The binder covered a largely helical surface of a phosphoribosyltransferase domain-containing protein from Betaproteobacteria, where leucines and aromatic rings lay among polar side chains. All structures, and every judgment of stronger, weaker or unchanged binding, were computed rather than measured.

Target: MHEAPPLDRTVAALDYGFPWDGLLQHFKYHQGLQLRESLLERLNVALSAAEVVEPDWLLPVPLSAERLRERGYNQSYELARALARRRGLRCDPHLLLRVRHNERQAGLKLQARTANVRGVFAVEPLRAQRLRGTSVALLDDVMTSGATLYELARVLLQAGVMSVQAWVIARTPEPGQE

Starting three-helix minibinder, the first incumbent: NNMTPEESDKMVDKILKLVRKAAEKYINAKERKYRRFLTLLEVFISAARLSYRKDPSPQNRRLLLGLISDYKMVASR

Co-folded model of the target and the binder:
């Protein structure tokens, strides 16, 4: 649980500081689809500039039950599908599952957030063999502590994935870091 | 989105106010923070340009022009 992060690389379209959350939230509400397209293009450029090793799979981080109820669909899947199409990667939104509802994260400290995601994710059992011996990139909207991404990477490595990268739209500092 | 024009005007006002406040702060910031803010504005301008192209409403036009104005101010330090 206190091991080194299981990610070979993290690439972000945006590294931003305070007051990123308020401004982004208002803009996203007003211009959400166009903002998404702009960020995908910037992420695509950043990935090329970083000369990433192309993975076999681009997989979206599964939404929490709360976000899925609010939206009715997985926005990370839509981002992952679009980026995978641009880069010629495989994408399957059903490979990674959220199998346990975790508790509210908003008030948790960093270490408690890490423990809170333990056991939350699994590889879909009937599809797991497709991942063995492959490389994976995980796509997520916003990375703060990385706890969700690290747990997903750990689950993928246990399933026989050879390497895991994180591709994120925005990476924000931990509260109090800036 | 499904905003009324009045709701969109209020949101544009909020966005432009937040951007101007940030621009005044980050024009004097150290290079890394300054560049991150310029990148954010470039992303917002790109999105606003797409939105205006798709829907040339007064609200979308005002958002785009306001973002460009702040970008020029910050980029010219």

The first mutant changed binder valine 12 to glutamate, tyrosine 26 to isoleucine, serine 51 to asparagine and asparagine 60 to threonine. Val12 had touched target His30, Tyr26 had grazed target Phe18, and Ser51 and Asn60 had hydrogen-bonded to target Gln31. Introducing these sharply lowered predicted affinity. No reliable pose emerged, leaving the cause unresolved.

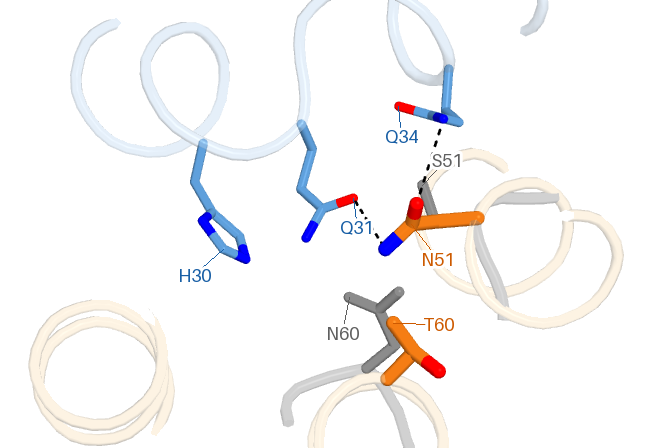
Serine 51 to asparagine and asparagine 60 to threonine (old side chains gray, new orange), with target His30, Gln31 and Gln34 in blue. The close-ups each come from a single predicted structure, whose polar contacts are dashed; the text counts only contacts that most of the models share.

Next came lysine 14 to histidine, threonine 39 to isoleucine, alanine 47 to isoleucine and leucine 63 to threonine. Lys14 had met target His26, Thr39 target Arg42, and the other two target Phe27. The computed verdict was a large loss. The binder could not be placed confidently; crowding at position 47 was one possible reason.

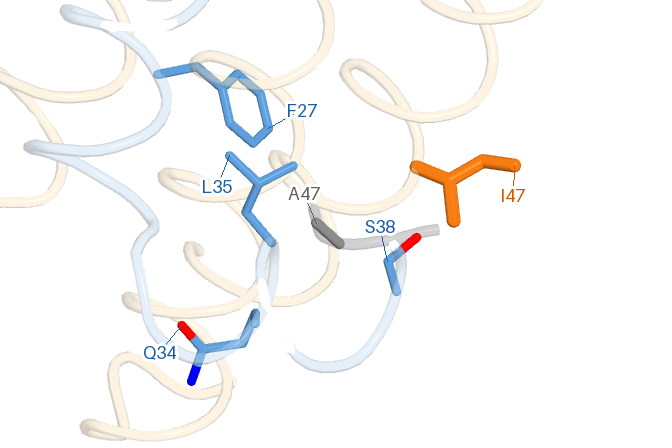
Alanine 47 to isoleucine, laid onto the earlier pose, with target Phe27, Gln34, Leu35 and Ser38.

Another mutant combined lysine 14 to tyrosine, leucine 18 to phenylalanine, serine 46 to phenylalanine and leucine 63 to glutamate. The first two had contacted target His26, Ser46 had brushed target Ser38, and Leu63 had rested against target Phe27. When we introduced these, we saw much looser predicted binding. The pose was uncertain, perhaps from three added rings or a charge beside a hydrophobic patch.

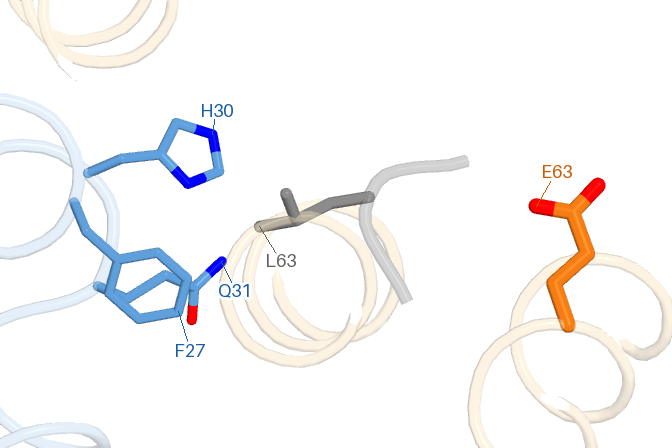
Leucine 63 to glutamate, laid onto the earlier pose, with target Phe27, His30 and Gln31.

Threonine 39 to leucine, leucine 50 to lysine, asparagine 60 to histidine and serine 69 to glycine followed. The first three had contacted target Arg42, Gln34 and Gln31, respectively; Ser69 had no steady partner. The changes seemed to help predicted binding, and this mutant became the incumbent. Binder Leu39 and Lys50 kept their predecessors' partners, His60 hydrogen-bonded to target His30, and helix 1 gained contacts with target Phe18, Pro19 and Gly22. Broader packing may have contributed.

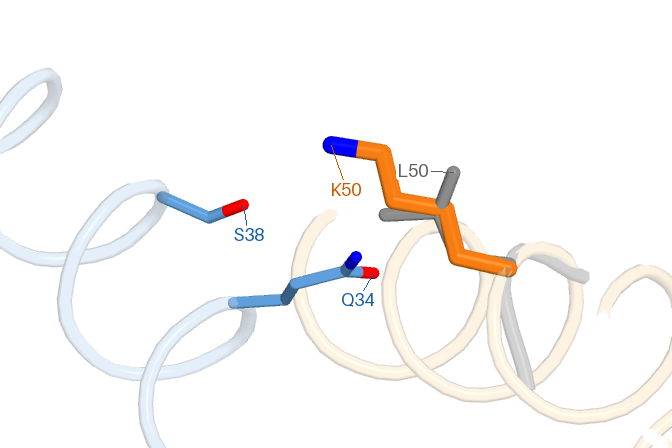
Leucine 50 to lysine, the old binder laid onto the new pose, with target Gln34 and Ser38.

The next replacements were methionine 3 to leucine, lysine 30 to proline, arginine 36 to glutamine and phenylalanine 44 to leucine. In the loops, Met3 had touched target Tyr29 and Lys30 nothing steadily. On helix 2, Arg36 had grazed target Asp15, and Phe44 had sat among target Trp20, Leu23, Leu24, Phe27 and Leu35. Together: a better predicted binder, and the new incumbent. Leu3 added target His30, Leu44 retained target Leu23 and Phe27, and Gln36 and Tyr26 hydrogen-bonded to the target backbone at Asp15 and Phe18, respectively. Securing that target loop may have outweighed losing the ring.

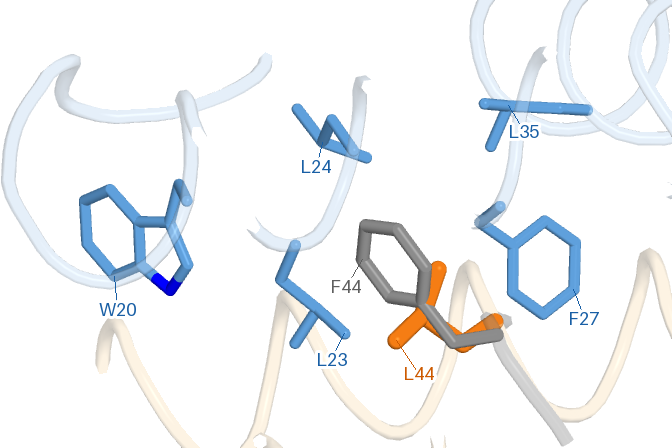
Phenylalanine 44 to leucine, with target Trp20, Leu23, Leu24, Phe27 and Leu35.

Isoleucine 15 to methionine, leucine 18 to serine, lysine 25 to threonine and glutamate 42 to lysine came together. Ile15 and Leu18 had covered target Leu23, His26, Phe27 and His30, Lys25 had skimmed target Phe18, and Glu42 had paired with target Arg42. Introducing them greatly lowered predicted affinity. Met15 held only target Phe27, Ser18 scarcely reached target Leu23, and the salt bridge vanished. Lost hydrophobic cover and charge reversal were both plausible causes.

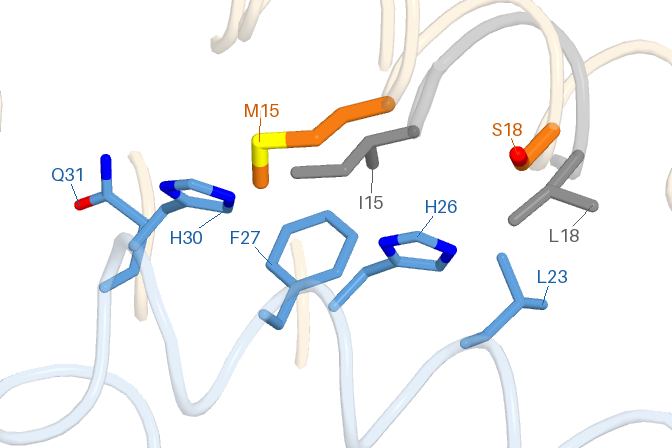
Isoleucine 15 to methionine and leucine 18 to serine, with target Leu23, His26, Phe27 and His30.

Binder leucine 39 to threonine restored the starting residue where leucine had lain against target Leu14 and Arg42. The computed verdict was a loss. Threonine kept only target Arg42, and binder Arg32 lost its salt bridge to target Asp15. Leucine's longer nonpolar reach probably mattered, suggesting it had contributed to the earlier gain.

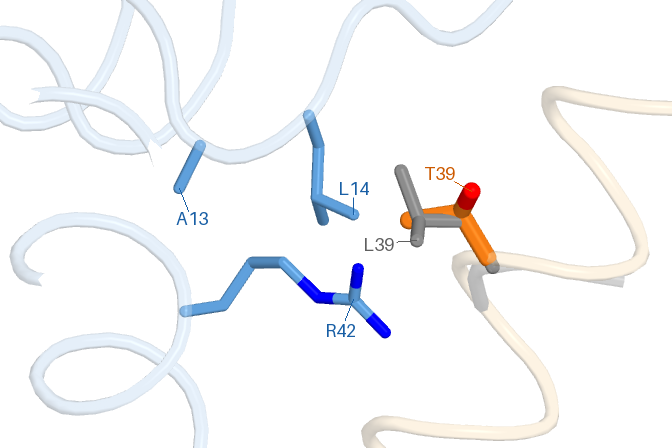
Binder leucine 39 to threonine, with target Ala13, Leu14 and Arg42.

The following mutant carried asparagine 1 to glutamine, leucine 18 to glycine, phenylalanine 37 to valine and leucine 40 to lysine. Asn1 had brushed target Tyr29 and Phe37 target Trp20, while Leu18 and Leu40 had pressed against target Leu23 and Trp20, respectively. With these in place, we saw far looser predicted binding. No dependable pose remained, possibly because glycine weakened helix 1 and lysine put charge into nonpolar packing.

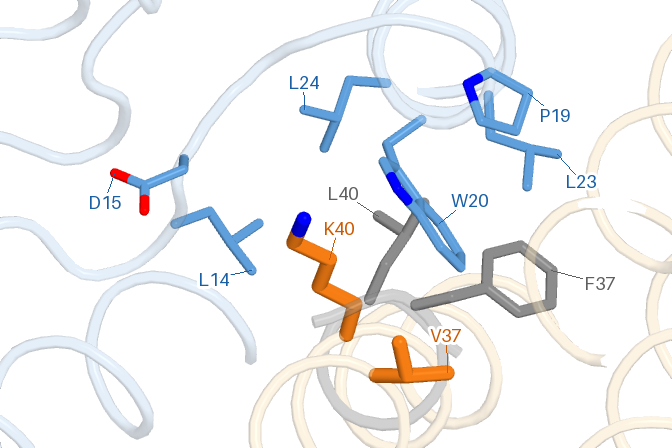
Leucine 40 to lysine and phenylalanine 37 to valine, with target Leu14, Pro19, Trp20 and Leu23.

Serine 51 to glutamine lengthened a helix 2 residue that had hydrogen-bonded to target Gln31 and Gln34. The change seemed to do little to predicted binding, so the incumbent stayed. Glutamine touched both partners but bonded only to target Gln34, suggesting that the other bond was dispensable.

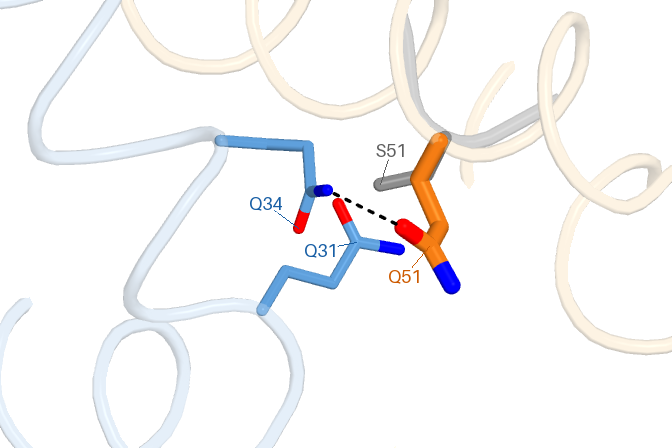
Serine 51 to glutamine, with target Gln31 and Gln34.

Then came alanine 22 to threonine, leucine 40 to phenylalanine, alanine 48 to arginine and leucine 63 to histidine. Ala22 had grazed target Pro19 and Ala48 target Phe27; Leu40 had met target Trp20, and Leu63 target Phe27. The combination: a far worse predicted binder. Phe40 spread across target Pro19, Trp20 and Leu23, and Arg48 bonded to the backbone of target Leu33. However, the pose shifted, His63 disengaged, and binder Ser8 and Met11 lost target His30. Added bulk may have displaced the binder.

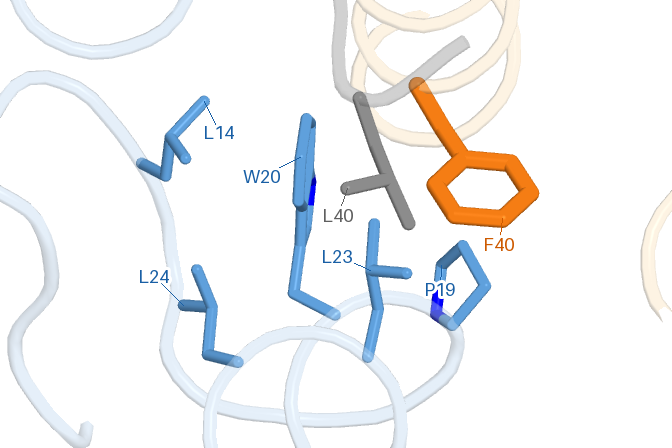
Leucine 40 to phenylalanine, with target Leu14, Pro19, Trp20 and Leu23.

Serine 51 to glycine removed the side chain that had bonded to target Gln31 and Gln34. Introducing it raised predicted affinity, making this mutant the incumbent. Gly51 hardly reached either glutamine, but binder Tyr26, Gln36 and Leu40 gained packing against target Phe18, Leu14 and Pro19, respectively. Serine and glutamine may both have kept the binder from settling toward that loop.

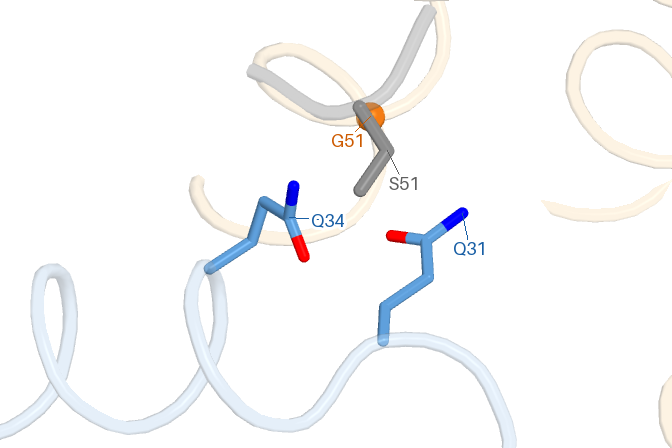
Serine 51 to glycine, with target Gln31 and Gln34.

Arginine 53 to lysine altered a helix 2 position without lasting target contact. The computed verdict was neutral, and arginine stayed. Lysine also made no steady contact, and keeping the charge probably left little to distinguish them.

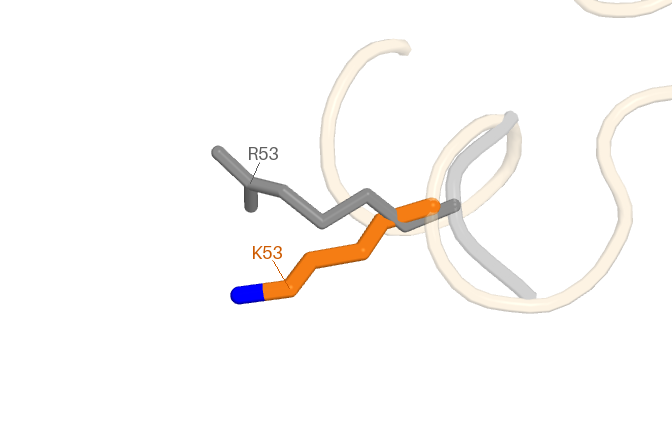
Arginine 53 to lysine, with no target residue near enough to draw.

Isoleucine 15 to methionine returned alongside arginine 32 to glutamate, glutamine 36 to serine and glutamate 42 to aspartate. Ile15 had touched target Leu23, His26 and Phe27, Arg32 and Gln36 had held target Asp15, and Glu42 had by then only grazed target Arg42. When we made these replacements, we saw much looser predicted binding. Met15 traded target Leu23 for His30, Ser36 kept the backbone bond, and Asp42 paired with target Arg42, but Glu32 lost its predecessor's salt bridge. Repulsion from target Asp15 may have loosened the loop contacts, though no replacement was isolated.

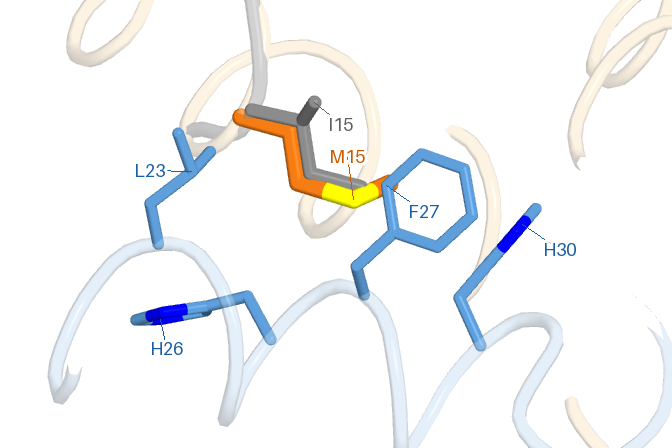
Isoleucine 15 to methionine, with target Leu23, His26, Phe27 and His30.

Isoleucine 27 to valine shortened a helix 1 residue with no steady target partner. The change seemed to leave predicted binding about level and was not kept. Valine also stayed off the interface, probably explaining the tolerance, although binder Gln36 lost touch with target Leu14.

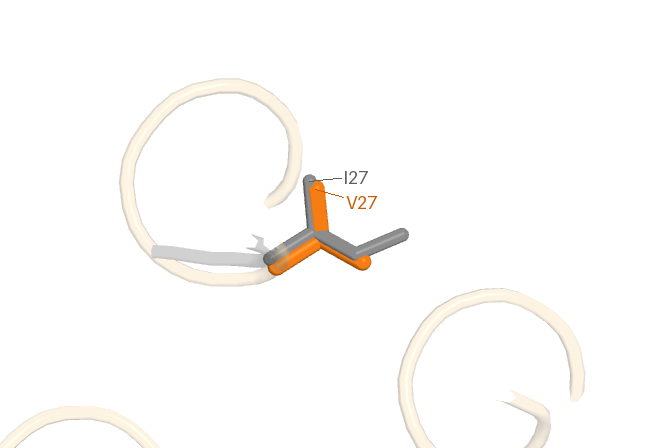
Isoleucine 27 to valine, with no target residue near enough to draw.

Lysine 14 to arginine, lysine 25 to methionine, valine 43 to alanine and glycine 51 to lysine made another mutant. Lys14 had touched target His26, Lys25 target Phe18, and Val43 target Ser38, Leu39 and Arg42; Gly51 had skimmed target Gln31 and Gln34. This set: a far worse predicted binder. No trustworthy pose emerged, so a cavity at 43 or charge at 51 remained conjecture.

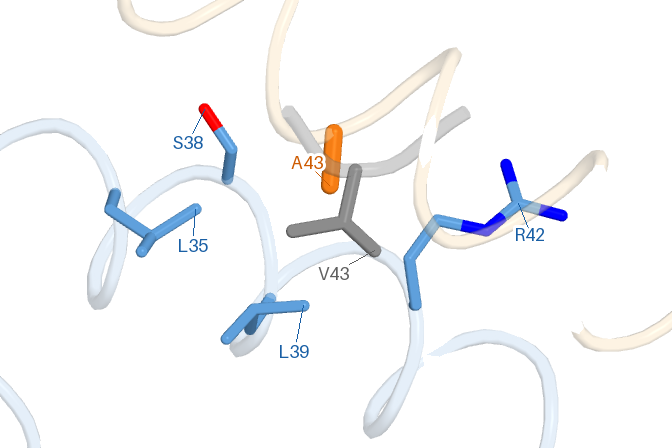
Valine 43 to alanine, with target Leu35, Ser38, Leu39 and Arg42.

The best design was the serine 51 to glycine mutant, which also carried Leu3, Pro30, Gln36, Leu39, Leu44, Lys50, His60 and Gly69. It was predicted to bind far better than the start.

Final binder: NNLTPEESDKMVDKILKLVRKAAEKYINAPERKYRQFLLLLEVLISAARKGYRKDPSPQHRRLLLGLIGDYKMVASR

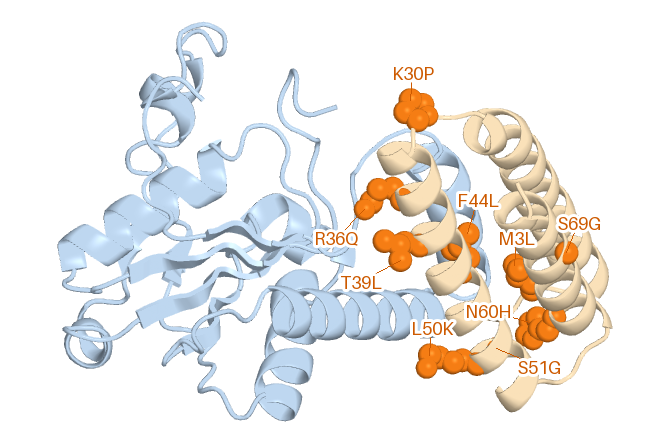
The final complex, target pale blue and binder pale orange, with side chains that differ from the start as orange spheres.

The predictions favored aliphatic binder residues at 15, 18, 19, 44 and 63 over target Leu23 and Phe27, flanked by valine at 43 and alanine at 47. Binder Leu3, Ser8 and Met11 held target His30. The target stretch from Leu14 to Trp20 suited binder leucines at 39 and 40, hydrogen bonding from Tyr26 and Gln36, and a positive Arg32. Binder Lys50 paired with target Glu41, and glycine did best at 51. The predictions disfavored threonine at binder position 39 and, on the evidence of combined replacements only, charging, hollowing out or overfilling the hydrophobic face, or reversing the charges opposite target Asp15 and Arg42.